# A minibinder for the *Phlebiopsis gigantea* CENP-V/GFA domain-containing protein

Target sequence: MASTQDPETKTYAGGCHCGRFRFTYPHAPFDDGQHDVCSCNCSICSKQGILWIYVPEDRFGFTRGGFDKLTSYNFNKKVISHYFCSTCGVACACIAGPMNVVAVNVRTLEGVELGNLKLKPFDGKSLP

Starting binder: GEEFEREYREAFLRYYRANAGRFKAFFDAIGASPEEVELYMRLMFHILDQVARNEVRRRRRAAQ

Backbone model:
Amino acid sequence: MASTQDPETKTYAGGCHCGRFRFTYPHAPFDDGQHDVCSCNCSICSKQGILWIYVPEDRFGFTRGGFDKLTSYNFNKKVISHYFCSTCGVACACIAGPMNVVAVNVRTLEGVELGNLKLKPFDGKSLP
Amino acid sequence: GEEFEREYREAFLRYYRANAGRFKAFFDAIGASPEEVELYMRLMFHILDQVARNEVRRRRRAAQ
């Protein structure tokens, strides 16, 4: 590293609207036009305008609440679990099957420049 | 170039190996047909691809 500068990893904070659920995860800045942010065309993602970024499960952490307190909604033979706040309705995260990765709803994160995101479509509508 | 692709391939395989042992058991338990498994695996690979690419981009950006 030519300048010995710190990595551009920062800790993103986010949560639902009412504050019952708060979470953090480390990530390189992803609103720089260089990182793919998933835009899924399935019906639930389209209805909510959800944008996904994926984070290894062991790097995602709740600072208030937890998956056990969120309301889960399942579809596609319960392969995908969507997690919502039952008080304010905000979609926070989803988990696909047995994977050790959390998909985080970008719209729940603080300090993200939504206009700078590089969106990558995923054809979720074609899933069973 | 070549270095990015090598780093991506290494990261992808690491994440794939961390998850692959669970895919067959999971799909068997939910009774997924071979056609359904094929479609769901497109989702699983999409997620692995994105996690791996973002890891490599993060590393390369930090090294600039």

Nothing here is measured: all structures and effects on binding are computed predictions.

## The binder's two helices

In this binder, Phe26→Asn with Leu43→Asn is predicted to reduce binding sharply. Phe26, on helix 1, rests against target Val79, Gly97 and Pro98; Asn reaches only Pro98. On helix 2, Asn43 keeps target Phe122 and Leu127 but loses Ile80. Polar amides probably suit these greasy surfaces poorly, and the starting binder remains the parent.

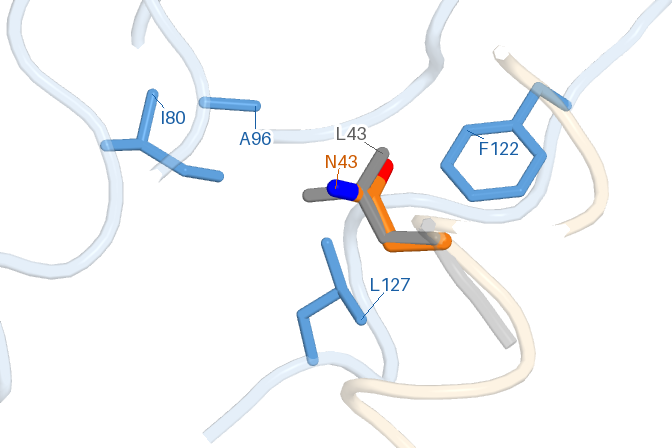
Leu43→Asn beside target Ile80, Phe122 and Leu127, with the old side chain gray, the new one orange and target residues blue. The close-ups each come from a single predicted structure, whose polar contacts are dashed; only those that persist from model to model count as bonds in the text.

After Gln50→Lys and Asn54→Gln, the binder is expected to bind much as before. On helix 2, Lys50 adds a salt bridge to target Asp36, while Gln54 leaves target His35 and hydrogen-bonds to His27 and the Tyr54 backbone. The new bonds may only repay the cost of displacing water. Neither swap is kept.

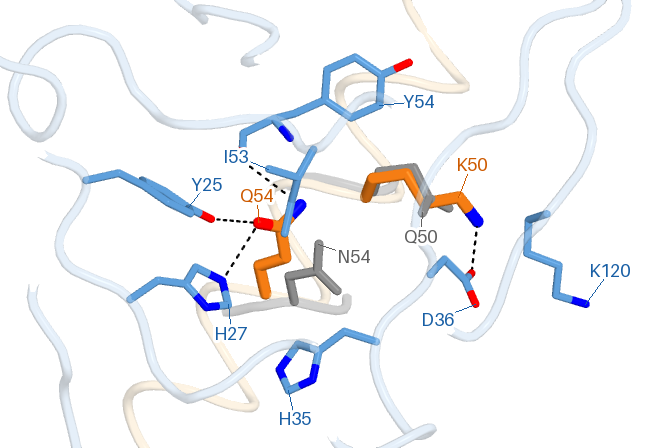
Gln50→Lys and Asn54→Gln near target His27, Asp36 and Tyr54.

Here is what Leu43→Asp and Ala63→Pro do in the model: they lower affinity greatly. Asp43 loses target Ile80 and puts a charge against Phe122 and Leu127, which is probably costly. Position 63 has no stable target contact either way, though proline could disturb the end of helix 2. The parent stays.

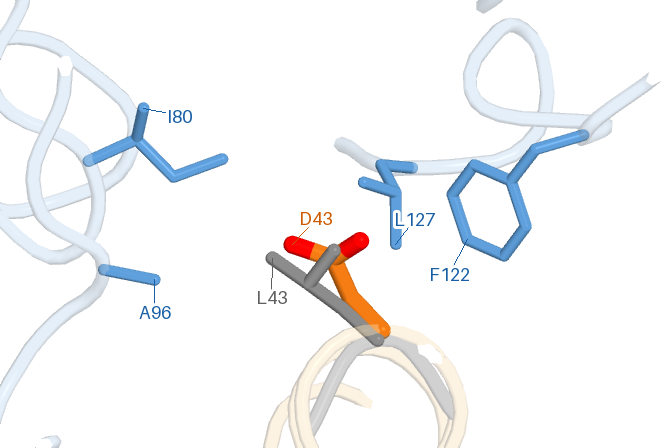
Leu43→Asp among target Ile80, Phe122 and Leu127.

For Phe23→Leu, Phe26→Ile and Arg57→His, the predicted effect is unfavorable. Leu23 shifts from target Pro98 to Met99, Ile26 loses target Val79, and His57 gives up a faint touch on target Gln34 and His35. Smaller side chains on helix 1 may cover the target less well. The candidate is dropped.

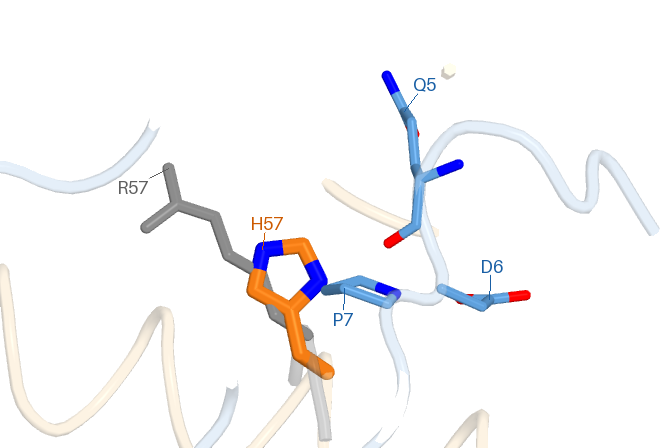
Arg57→His with target Gln5, Asp6 and Pro7, the old binder overlaid on the new pose.

## The C-terminal stretch and helix 1

In this binder, Ala18→Gly with Arg57→His leaves predicted binding about the same. Gly18 just grazes target Asn100, and His57, like Arg, only brushes target Gln34 and His35. Neither is kept, but tolerance of His57 here points to the helix 1 swaps as the previous candidate's problem.

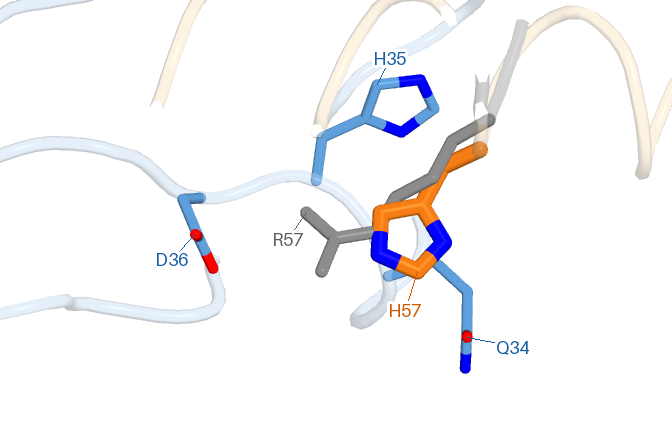
Arg57→His near target Gln34, His35 and Asp36.

After Asp49→Tyr and Asn54→Tyr, the binder is predicted to bind more loosely. Position 49 loses its marginal contact with target Lys120, and the ring at 54 trades target His35 for Pro26 while keeping His27. Bulky rings may fit this polar stretch badly, so the parent stands.

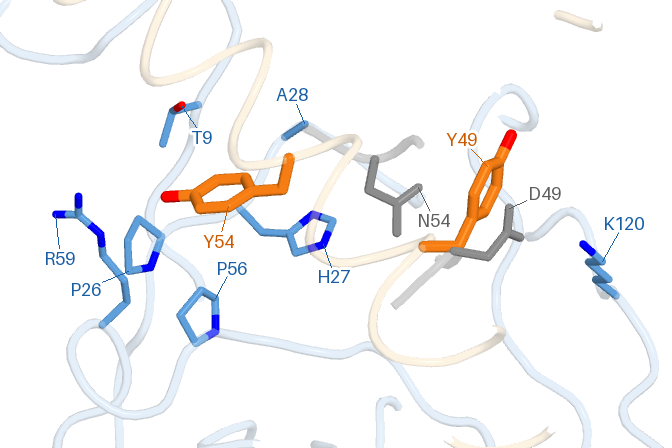
Asp49→Tyr and Asn54→Tyr with target Pro26, His27 and Lys120.

Here is what Arg22→Ser, Phe23→Met and Arg61→His do: they raise predicted affinity. Ser22 still touches target Pro98, though without Arg's backbone hydrogen bond, and flexible Met23 extends from Pro98 to Met99. His61 exchanges salt bridges with target Glu8 and Asp32 for packing on Ala28 and Pro29. Better nonpolar fit may outweigh the lost bonds, but no swap is isolated. This candidate becomes the parent.

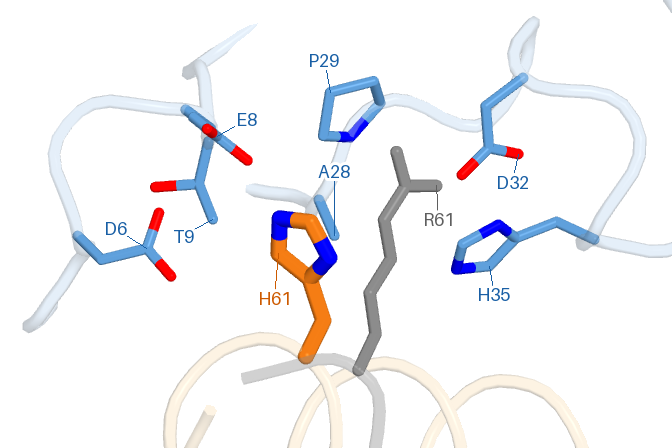
Arg61→His near target Glu8, Ala28, Pro29 and Asp32.

For Tyr15→Val, Asn19→Tyr and Arg58→Leu, the computed effect is neutral. Val15 loses target Pro56, and Tyr19 replaces hydrogen bonds to target Asn100 with packing on Val101. Leu58 moves from target His27 to Thr9 and Ala28, removing a like charge near target Arg59. Gains and losses may cancel, and the parent is unchanged.

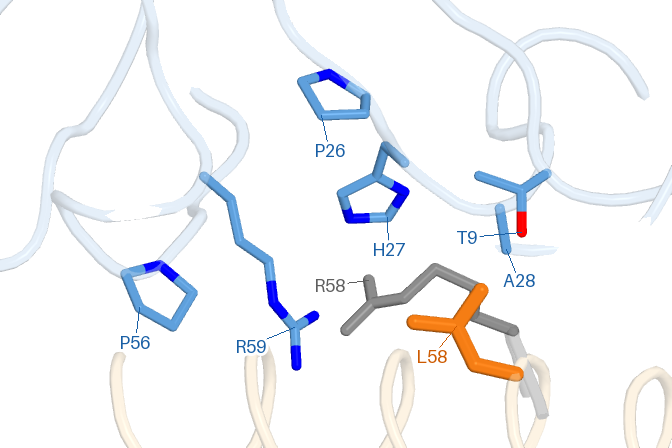
Arg58→Leu near target Thr9, His27, Ala28 and Arg59.

## Around the binder's connecting loop

In this binder, Asn19→Pro, Glu36→Ile and Leu43→Ala are predicted to weaken binding severely. Pro19 loses target Met99 and Asn100 and may distort helix 1. Ile36 cannot form the salt bridge to target Lys77. Ala43 falls short of target Ile80, suggesting that this position needs size as well as nonpolar character. None is carried forward.

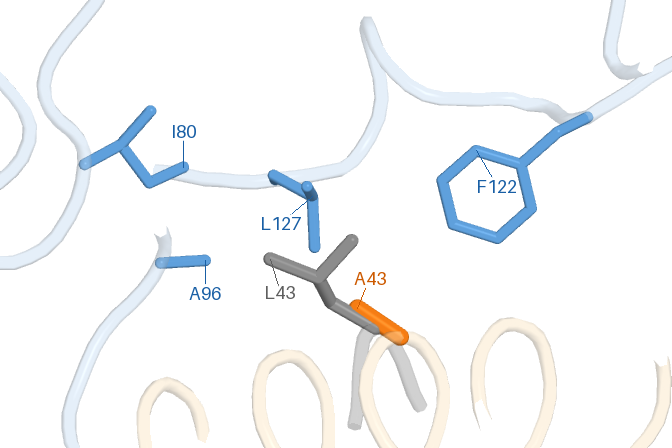
Leu43→Ala among target Ile80, Phe122 and Leu127.

After Ile30→Arg and Ala32→Phe, the binder is expected to bind tighter. Ile30, on helix 1, hardly reaches target Lys77 and Val79, and Arg30 makes no lasting contact. In the loop, Phe32 now lies against both, where Ala made no steady contact. Covering the valine and the lysine's hydrocarbon stem plausibly helps, though the swaps are not separated. Both enter the parent.

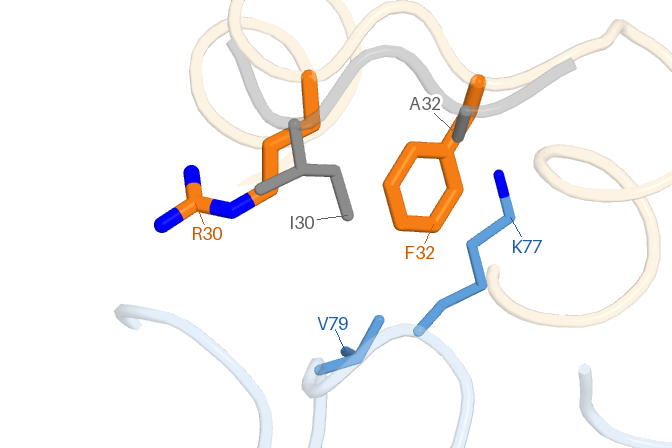
Ile30→Arg and Ala32→Phe beside target Lys77 and Val79.

Here is what Phe26→Thr and Leu48→Asn do: they lower modelled affinity. Thr26 keeps target Pro98 but loses Val79 and Gly97, and Asn48, on helix 2, lets go of target Met99. Both shed nonpolar contact, a likely cause of the decline. The parent is retained.

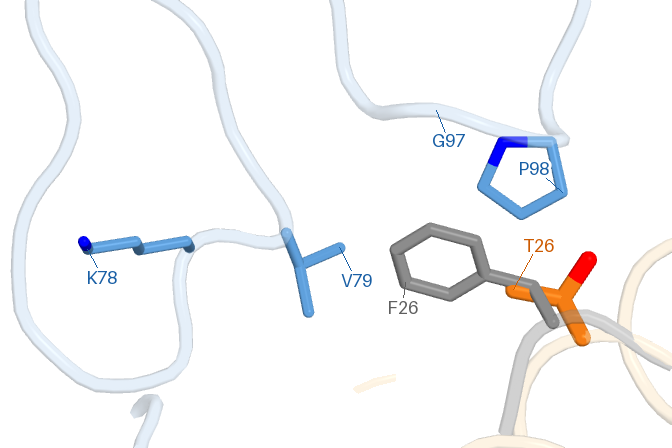
Phe26→Thr near target Val79, Gly97 and Pro98.

## Along helix 2 and its neighbors

For Phe27→Tyr, Gln50→Thr and His61→Ala, the predicted effect is favorable. Tyr27, on helix 1, reaches target Val79, which Phe did not steadily touch. Thr50 stays on target Tyr54 and trades contact with Asp36 for a hydrogen bond to Lys120. Ala61 gives up target Pro29, so that contact seems dispensable. The credit cannot be divided, and all three swaps join the parent.

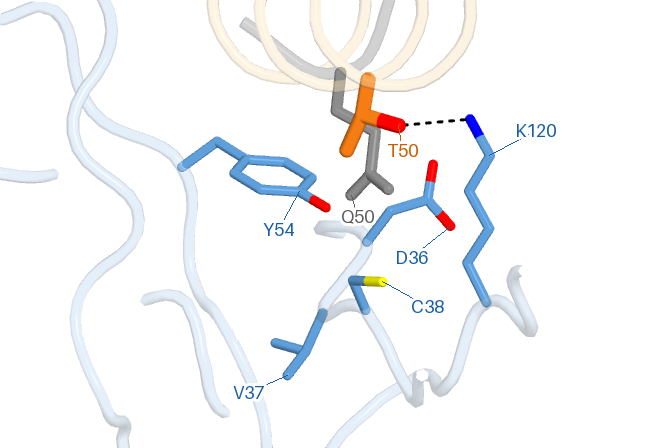
Gln50→Thr near target Asp36, Tyr54 and Lys120.

In this binder, Phe32→Ile, His46→Leu and Arg58→Gln are predicted to cut binding steeply. Ile32 preserves the contacts with target Lys77 and Val79. Leu46 loses target Cys38 and Tyr54, including the hydrogen bond to Tyr54, and Gln58 loses the salt bridge to target Glu8. Since an earlier parent tolerated Leu58, position 46 is the likelier cause. The candidate is set aside.

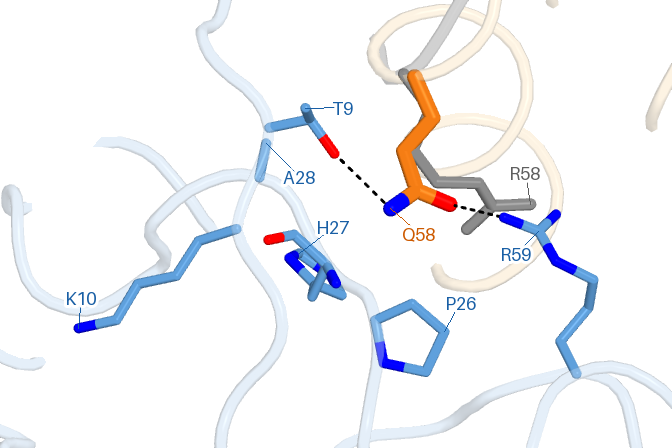
Arg58→Gln near target His27, Ala28 and Arg59, the old binder overlaid on the new pose.

After Tyr40→Met, His46→Tyr and Ala62→Trp, the binder is expected to bind far more loosely. Met40 loses target Lys77, Val79 and a hydrogen bond to the Pro128 backbone. Tyr46 adds target Pro121 but hydrogen-bonds to the Lys120 backbone instead of Tyr54. Trp62 touches target Pro7, as Ala does. The changes at 40 and 46 are both plausible causes, and the parent stays.

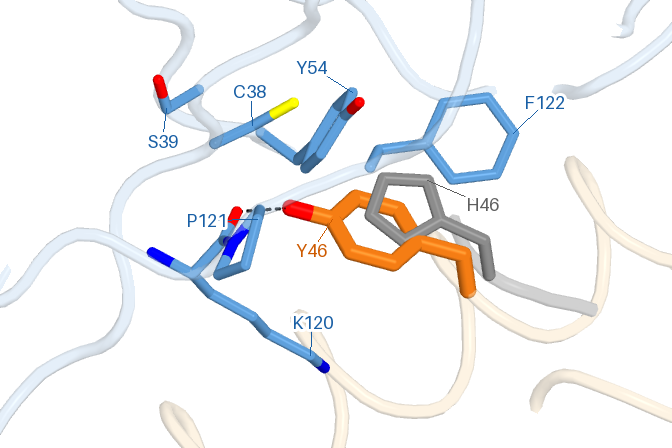
His46→Tyr among target Cys38, Tyr54, Lys120, Pro121 and Phe122.

Here is what Phe32→Leu, Glu36→Ile and Met44→Leu do: they leave predicted affinity roughly unchanged. Leu32 keeps target Lys77 but not Val79, Ile36 trades the Lys77 salt bridge for target Pro128, and Leu44 only skims target Met99. The contacts do not explain why these losses cost so little. The swaps are not kept.

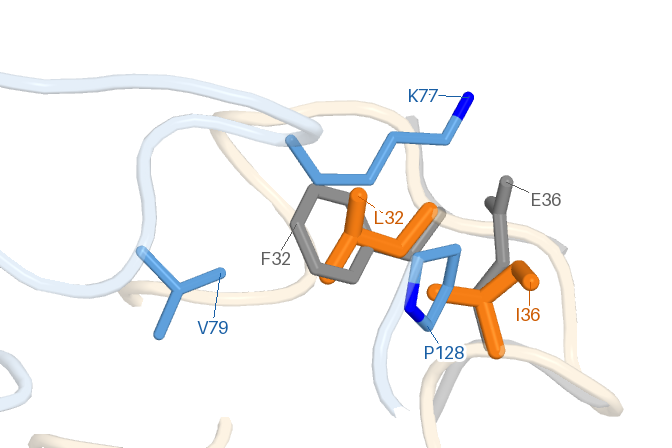
Phe32→Leu and Glu36→Ile near target Lys77, Val79 and Pro128.

For Glu36→Asn, Leu43→Glu and Arg58→His, the computed effect is unfavorable. Asn36 and His58 lose salt bridges to target Lys77 and Glu8, respectively. Glu43 loses target Ile80 and sets a charge beside Phe122 and Leu127. Positions 36 and 58 have tolerated other swaps, so 43 is the main suspect. The parent stands.

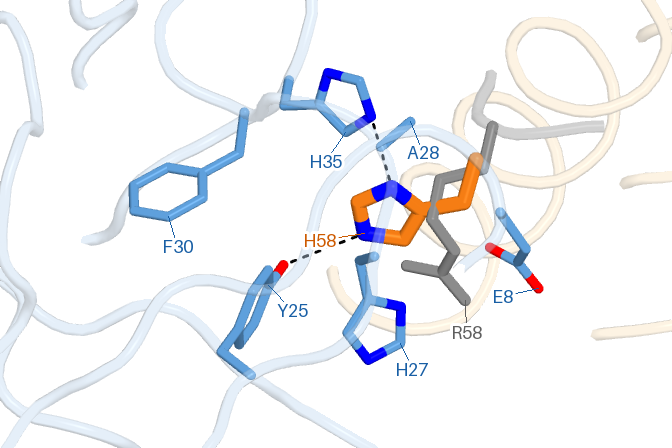
Arg58→His near target Glu8, His27 and Ala28.

## What the target wants

The best design is the last parent, which carries Arg22→Ser, Phe23→Met, Phe27→Tyr, Ile30→Arg, Ala32→Phe, Gln50→Thr and Arg61→Ala. It is predicted to bind far better than the starting binder, with a confidently modelled interface.

Final binder: GEEFEREYREAFLRYYRANAGSMKAFYDARGFSPEEVELYMRLMFHILDTVARNEVRRRRAAAQ

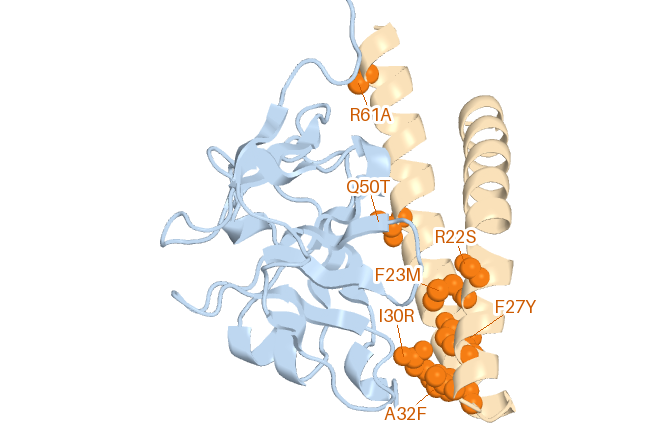
The final complex, with the target pale blue, the binder pale orange and side chains that differ from the start as orange spheres.

The predictions favor a nonpolar core: binder Leu43 against target Ile80, Phe122 and Leu127, and binder Phe26 across target Val79, Gly97 and Pro98. Binder Ile47, never varied, also sits on target Tyr54, Met99 and Val101. They favor His46, which both packs on and hydrogen-bonds to target Tyr54, and Tyr40, which spans target Lys77 to Pro128.

Around that core, the improved designs place flexible Met23 on target Pro98 and Met99, aromatic Tyr27 and Phe32 by target Val79, and small, polar Thr50 beside target Lys120. Leu is also tolerated at 32. Every candidate combines swaps, so these individual preferences are inferences.

The predictions argue against small, polar or charged residues at binder position 43, shrinking Phe26, replacing His46, and putting tyrosines at 49 and 54 together. Salt bridges at the edges of the interface appear to matter less than keeping the core covered.